# Designing a minibinder for a Microbacterium WXG100 protein

The target was a WXG100 family type VII secretion target from Microbacterium.

Target sequence: MPHHVPPPDPVYGASDAWIADLVTSAIVIVREVVADLQVSVAALSALESRVSWEGPAARAFRSRADQLCGSGIQSADSLGAALDDLRTVRDRVWVILGDGGHG

Starting sequence of the 81-residue binder: KKRLKKLLKKVIKLVDEQQKRGERELEELVEEAEKLDNSDEAKPFYKKAKKLQYELGGSKFYKLKQILTKILDFLEKEDDQ

Backbone model:
């Protein structure tokens, strides 16, 4: 249910058709990266909250871990928004191929 | 088409910025983890941090940038001719 059949292989406008495949591949990769970031940040945050390390070195480590988790969340959010942009690119490329790919 | 190129450049810039920032911050975390006396207790953090490092700066980001650049090059050629 979460995945769909990929579009059929392009057989028309071969040089143009590979672009649609590349856009689809980019969307898949971004989706995978966002999901992996979310899982990894959640796992790291959970580990951080369970450890009661104290002292200057432990505080420095915790500060860096918080910074990394924040950056991971920010990256996941930003890449997630970029998926909308990539879907727009995919739709527009497909229209371009449908208009001129047979000519 | 101008909007498509603008969107692609935006995504490429975002991917590049996230990769460089994540790589830098992860390297700093790994260095701090190695300073901890309780290395056995820090080991699960280290393993998860390494996984996050791979996701932020690994081959997926480089492949993504290559793919997006190829798409951008295609759109630029279409505008020229």
């Amino acid at each position: 249910m979460p995945h769909h059949v990929p579009p059929p292989d392009p057989v028309y406008g071969a040089s143009d058709a590979w672009i649609a495949d590349l856009v689809t591949s980019a969307i898949v990769i971004v989706r995978e990266v966002v999901a992996d970031l979310q899982v990894s940040v959640a796992a790291l945050s959970a580990l951080e909250s369970r450890v009661s390390w104290e002292g200057p070195a432990a505080r420095a480590f915790r500060s860096r871990a918080d910074q990394l988790c924040g950056s991971g969340i920010q990256s996941a959010d930003s890449l997630g928004a970029a998926l909308d942009d990539l879907r727009t690119v995919r739709d527009r490329v497909w229209v371009i191929l449908g208009d001129g790919g047979h000519g | 088409k101008k909007r498509l190129k603008k969107l692609l450049k935006k995504v490429i810039k975002l991917v590049d910025e996230q990769q460089k920032r994540g790589e830098r911050e992860l390297e700093e975390l790994v260095e701090e983890a190695e300073k901890l006396d309780n290395s056995d207790e820090a080991k699960p953090f280290y393993k998860k941090a390494k996984k996050l490092q791979y996701e932020l700066g690994g081959s997926k980001f480089y492949k993504l940038k290559q793919i997006l650049t190829k798409i951008l090059d295609f759109l630029e050629k279409e505008d020229d001719q």

All structures and binding outcomes here are computational predictions, and none has been measured.

## Helix 1 and the neighbouring helices

With Q18Y in the binder's helix 1, predicted affinity fell below that of the reference, the best design so far and at this point the starting one. Q18 had rested against target S75 and hydrogen-bonded to it. The mutant could not be placed reliably on the target, so its contacts were unknown, but a rigid aromatic ring may have fitted poorly where a flexible amide had served.

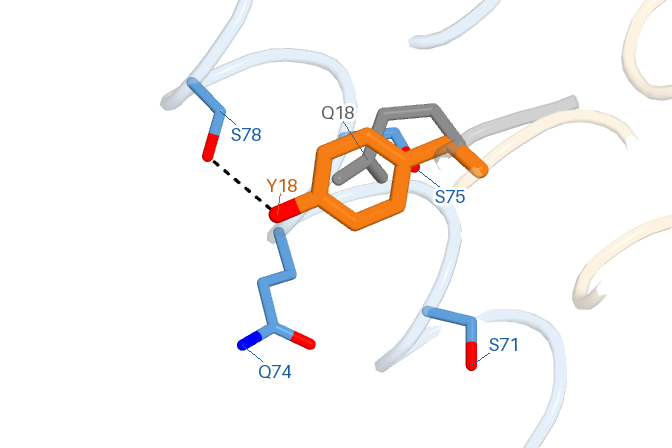
The binder's Q18Y swap near target S71, Q74, S75 and S78, with the old side chain in gray, the new one in orange and target residues in blue. Only one of the repeated predictions is pictured each time, with dashes for its possible hydrogen bonds; the discussion ignores those that don't recur across predictions.

The combined F45L, K63N and L68Q swaps were predicted to reduce affinity. Binder F45, in helix 2, had covered target L44, L47, E48, V51, W53 and F61. In helix 3, K63 had lain against target I29, while binder L68 only grazed target A26 and L86. The mutant's position was uncertain. Lost nonpolar surface was a plausible cause, though no single swap could be blamed.

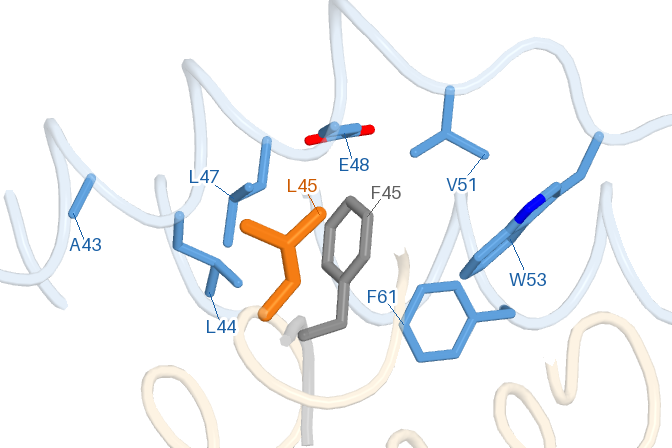
F45L, with the mutant laid onto the earlier design's pose, near target L44, L47, E48, V51, W53 and F61.

Once V11F, E28G and F61E were made, the binder was expected to grip more loosely than the reference. V11 had met target A82 and L86, E28 had formed a salt bridge with target R64, and binder F61 had touched target V33. No dependable model of the complex emerged. Crowding, a helix-weakening glycine, the missing salt bridge or a charge beside valine could each have contributed.

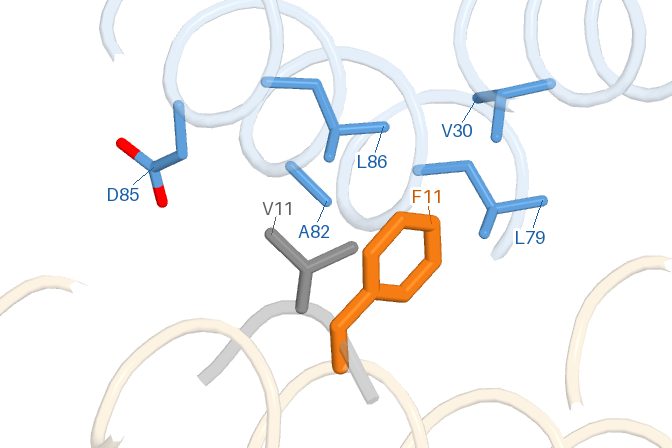
V11F near target V30, L79, A82, D85 and L86.

With L4E, near the start of helix 1, predicted affinity rose sharply, and this mutant became the reference. The glutamate lay against target V89 and R92, as the leucine had. An unfavourable approach between binder R3 and target R92 disappeared, and binder L7 left V89. Farther away, binder L36, F61 and F74 picked up target A58, L79 and I96, respectively. An acid probably suited this arginine-rich neighbourhood, although E4 formed no salt bridge in this model.

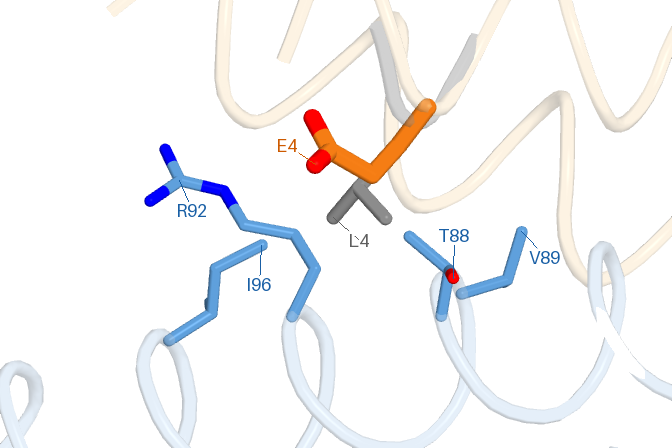
L4E near target T88, V89, R92 and I96.

The E25S swap, midway along helix 1, was predicted to weaken binding. E25 had hydrogen-bonded to target S71, whereas serine touched target L68 instead, and binder L36 lost target A58. Serine was probably too short to keep the polar link.

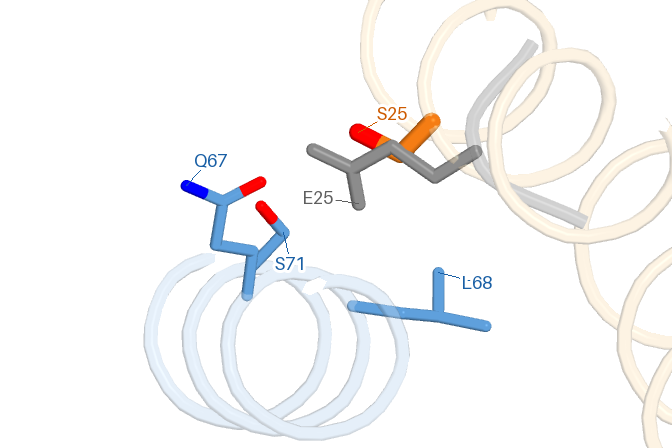
E25S near target Q67, L68 and S71.

## Helix 3 and the target's central stretch

Once L68V was made in helix 3, the modelled grip was looser than the reference's. The leucine had only brushed target A26 and L86, and valine made no consistent contact, though binder L8 gained target V89. So small a change in contacts hardly explained the result. Leucine may have helped support the helix or fill space beneath the interface.

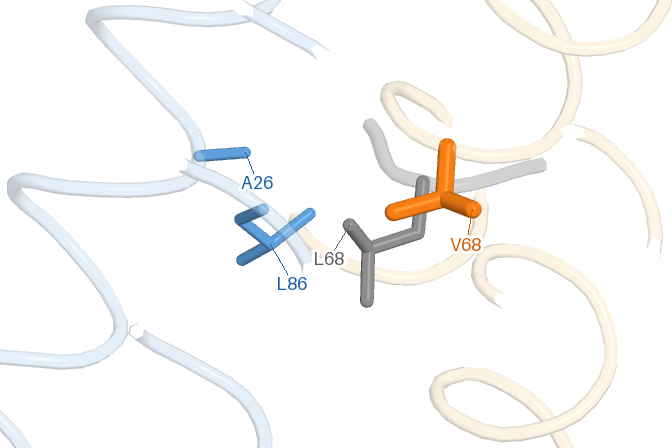
The binder's L68V swap near target A26 and L86.

With the binder's E32A swap in helix 1, predicted affinity stayed about where it was, and the reference was kept. The glutamate had lain along target A60, F61 and R64, while alanine retained only F61. The longer side chain apparently added little.

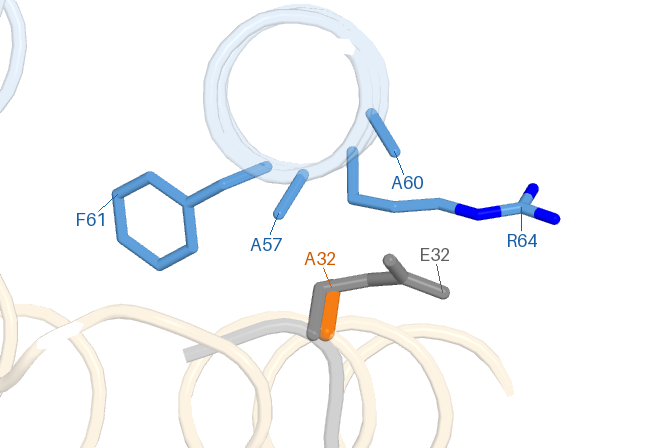
The binder's E32A swap near target A57, A60, F61 and R64.

The F74K swap in helix 3 lowered predicted affinity. The phenylalanine had spanned target I19 and I96. Lysine kept I19 and reached target W18 but left I96, as did binder E78, while binder L7 regained target V89. A broad ring probably covered the isoleucines better than a thin, charged chain.

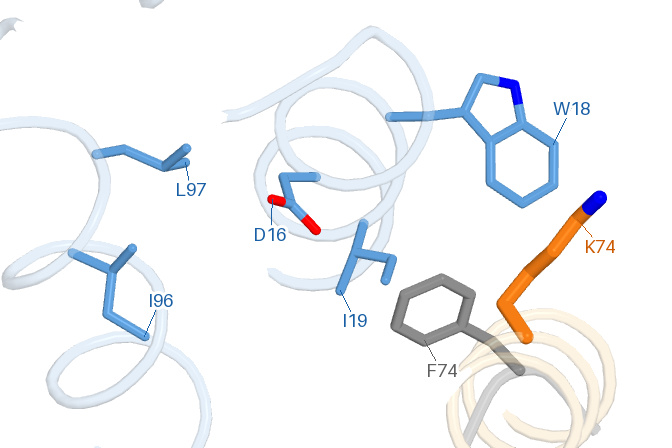
F74K near target D16, W18, I19, I96 and L97.

Once binder L68 was swapped for tyrosine (L68Y), the expected grip was far looser than the reference's. The light contact with target A26 and L86 gave way to a complex that could not be modelled with confidence. Together with the valine result, this suggested a space suited to leucine's size and shape, despite how little of the target it touched.

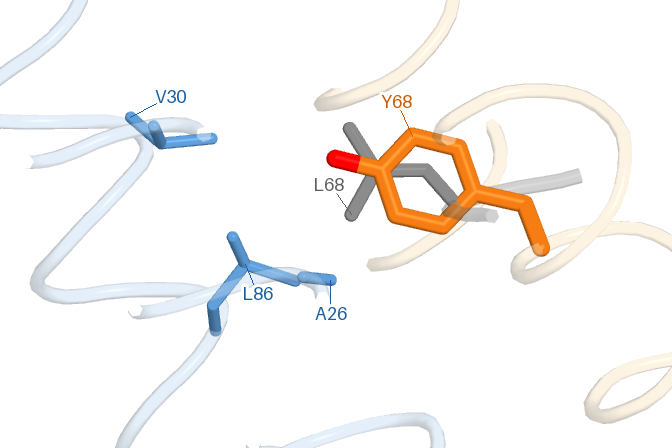
The binder's L68Y swap near target A26, V30 and L86.

With I71E, one turn farther along helix 3, predicted affinity dropped steeply. I71 had sat against target L22 and V23, and the mutant had no well-defined placement. Those hydrocarbon side chains offered nothing to replace the water that a polar group would shed on burial, which probably explained the loss.

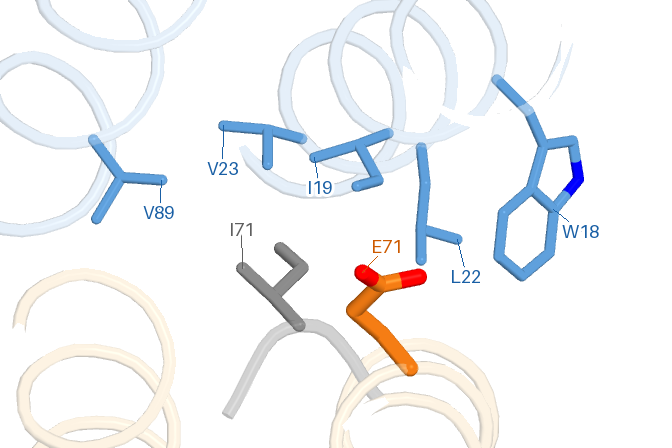
I71E near target W18, I19, L22, V23 and V89.

The L52M swap in helix 2 was essentially neutral for predicted affinity and was not kept. Leucine had touched target S40, and methionine also reached target L37, L44 and L68. Binder L8 gained target V89, but binder E41 lost its hydrogen bond to target W53, and binder K60 and F61 left target V33 and L79, respectively. The gains and losses may have cancelled.

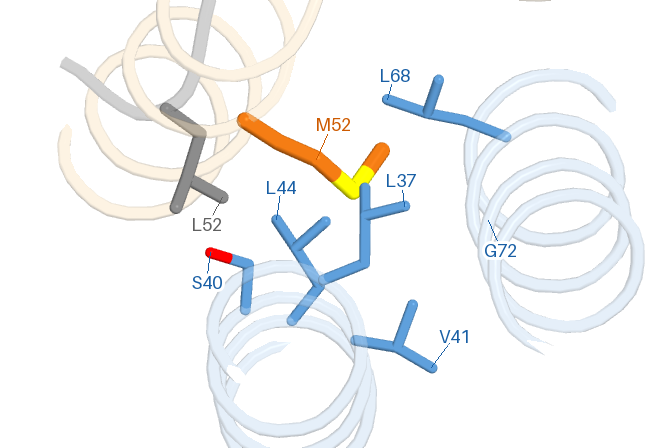
L52M near target L37, S40, V41, L44, L68 and G72.

Once I71Q was made, the binder was expected to hold the target far more loosely than the reference did. The isoleucine that had met target L22 and V23 was gone, and again the binder's placement was unreliable. Since glutamine is uncharged, the shared problem with glutamate was probably polarity or the loss of isoleucine's shape, rather than charge alone.

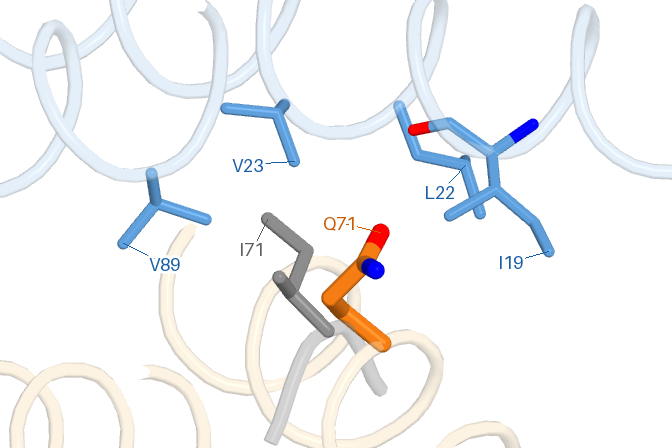
I71Q near target I19, L22, V23 and V89.

## The hydrophobic patches around target F61, L68 and L86

With L29V in helix 1, predicted affinity rose, and the mutant became the reference. Leucine had contacted target F61, R64 and A65. Valine kept F61 and R64 and traded A65 for target L68, while binder F45 took up A65. The smaller side chain may have let these helices settle together better, even though binder L36 and E41 lost touch with target W53.

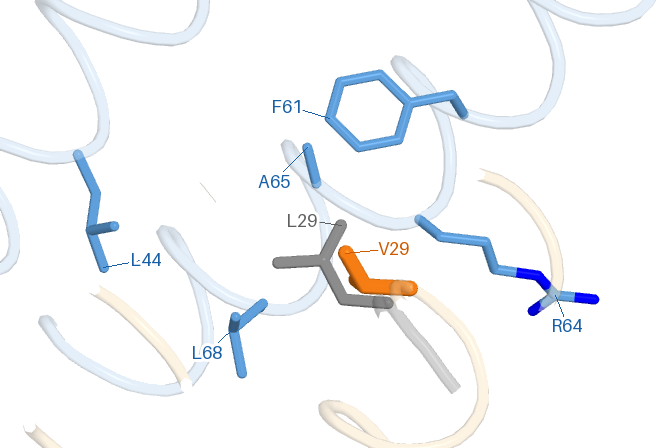
L29V near target L44, F61, R64, A65 and L68.

The combined V11I, D37P and F61M swaps were predicted to enhance affinity, and all three entered the reference. V11 had by then touched only target A82, and isoleucine reached L86 as well. Binder position 37, in the loop after helix 1, made no lasting contact as either residue. Methionine at binder position 61 kept target V33 but gave up L79. Elsewhere, binder R21 gained a hydrogen bond to target S71, E41 recovered its bond to target W53, and L64 left target I29. Better filling at position 11 or a stiffer loop could have helped, but the swaps were not tested separately.

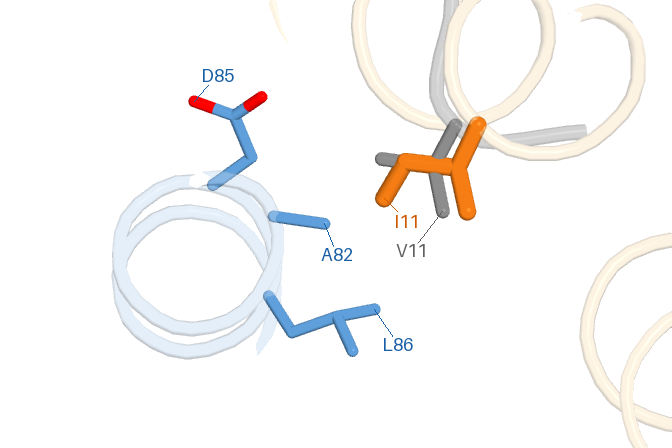
V11I near target A82, D85 and L86.

Once L26I, A49L and E78I were made, the modelled grip was far looser than the reference's. Binder position 26 lost its faint contact with target L68. A49, in helix 2, had skimmed target L44 and L68, and leucine pressed against both and against target F61. I78 kept target I96 and removed an acid from beside target D16, while binder I11 gained target D85. However, binder R21 lost its hydrogen bond to target S71, and E25 lost its bond to target Q67. The bulkier L49 may have wedged the helices apart, though its effect was not isolated.

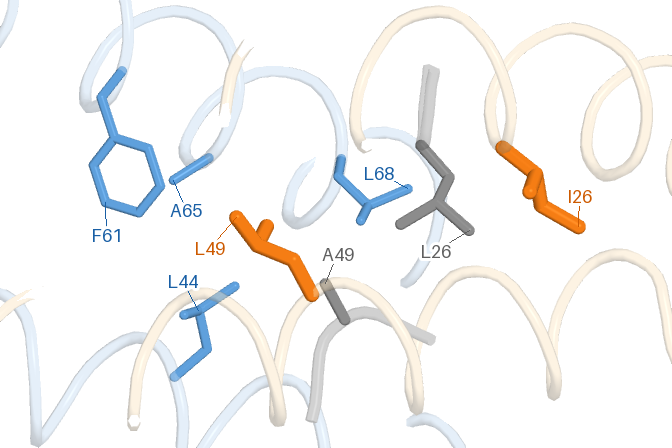
A49L and L26I near target L44, F61, A65 and L68.

With L26W alone, predicted affinity fell. The leucine in helix 1 had just brushed target L68, and tryptophan found no regular partner. Binder R21 gained a hydrogen bond to the backbone of target S71, and binder M61 and L64 regained target L79 and I29, respectively. These contacts did not explain the decline, which might have reflected packing within the binder.

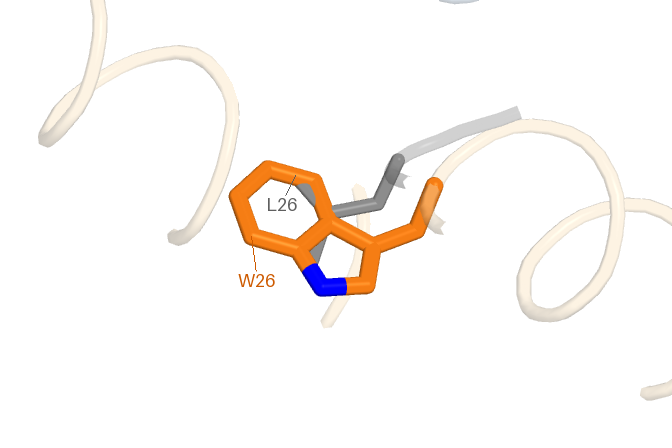
L26W, with no target residue close enough to be drawn.

## The rim of the interface and the connecting loop

The combined L7N, P44Y and F74M swaps greatly reduced predicted affinity. L7 had lain against target D85 and T88, whereas asparagine only skimmed V89. Tyrosine at binder position 44 kept the proline's contact with target L47, and M74 kept target I19 but lost I96. Binder L8, R21 and K48 also lost contacts, to target V89, S71 and A43, respectively. New salt bridges from binder K1 to target D16 and from E4 to target R92 did not compensate, nor did binder M61 reaching target L79. The loss of I96 echoed F74K, but any of the swaps could have contributed.

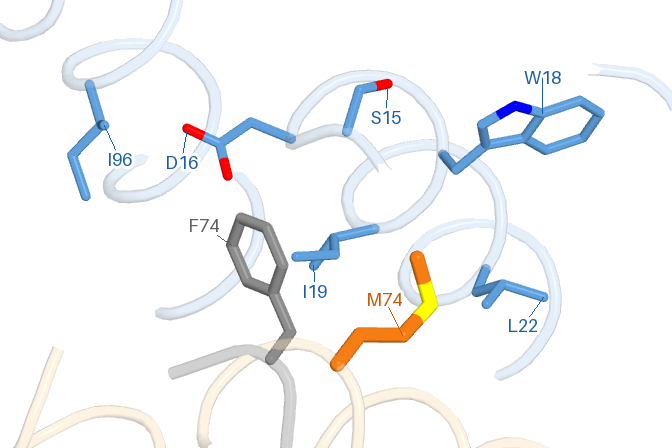
F74M near target S15, D16, W18, I19, L22 and I96.

Once N38D was made in the binder's loop, the expected grip was about as tight as that of the reference, which was retained. Neither residue contacted the target consistently, so the added charge probably faced solvent.

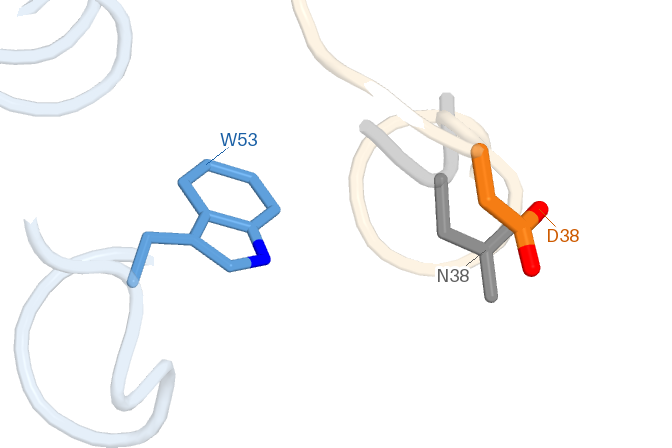
N38D near target W53.

With K9E in helix 1, predicted affinity was largely unchanged, and the swap was not kept. Neither lysine nor glutamate engaged the target in a sustained way, which probably explained why reversing the charge mattered so little.

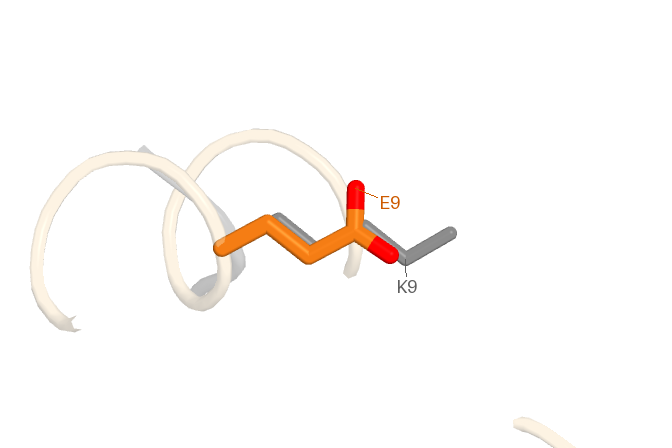
K9E, with no target residue close enough to be drawn.

## What the predictions favour at this interface

The best design overall carried L4E, V11I, L29V, D37P and F61M. It was predicted to bind far better than the starting design, with a confidently modelled interface.

Final sequence: KKREKKLLKKIIKLVDEQQKRGERELEEVVEEAEKLPNSDEAKPFYKKAKKLQYELGGSKMYKLKQILTKILDFLEKEDDQ

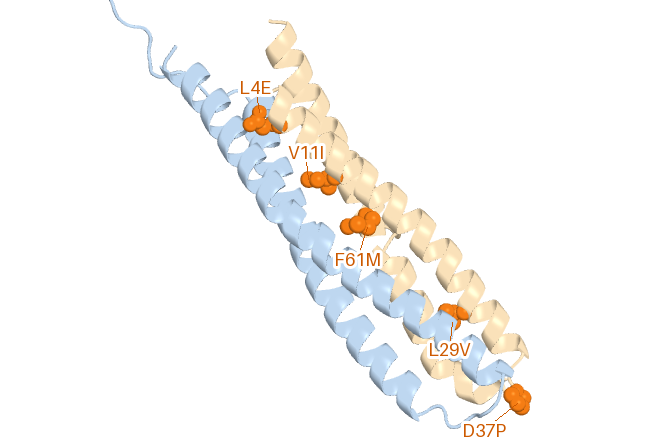
The final complex, with the target in pale blue, the binder in pale orange and side chains that differ from the start as orange spheres.

The predictions favoured well-fitted hydrophobic side chains on helix 3: isoleucine at binder position 71 against target L22 and V23, phenylalanine at 74 across target I19 and I96, and leucine at 68 despite its light contact. On helix 1, they preferred valine to leucine at 29, against target F61, R64 and L68. I11 on target A82 and L86, and F45 on target L44, F61 and A65, also belonged to the modelled interface, although those positions were changed only in combinations.

Among polar residues, the models favoured glutamate at binder position 4 beside target R92, the largest predicted gain. They also preferred glutamine at 18 by target S75 and glutamate at 25, long enough to hydrogen-bond to target Q67 and S71. Binder positions 9, 32, 38 and 52 each tolerated the swap tried.

The predictions argued against polar residues at binder position 71, lysine at 74, serine at 25, valine at 68, and the large aromatics tried at 18, 26 and 68. Extra contacts alone were a poor guide, since several mutants gained them with no rise in predicted affinity.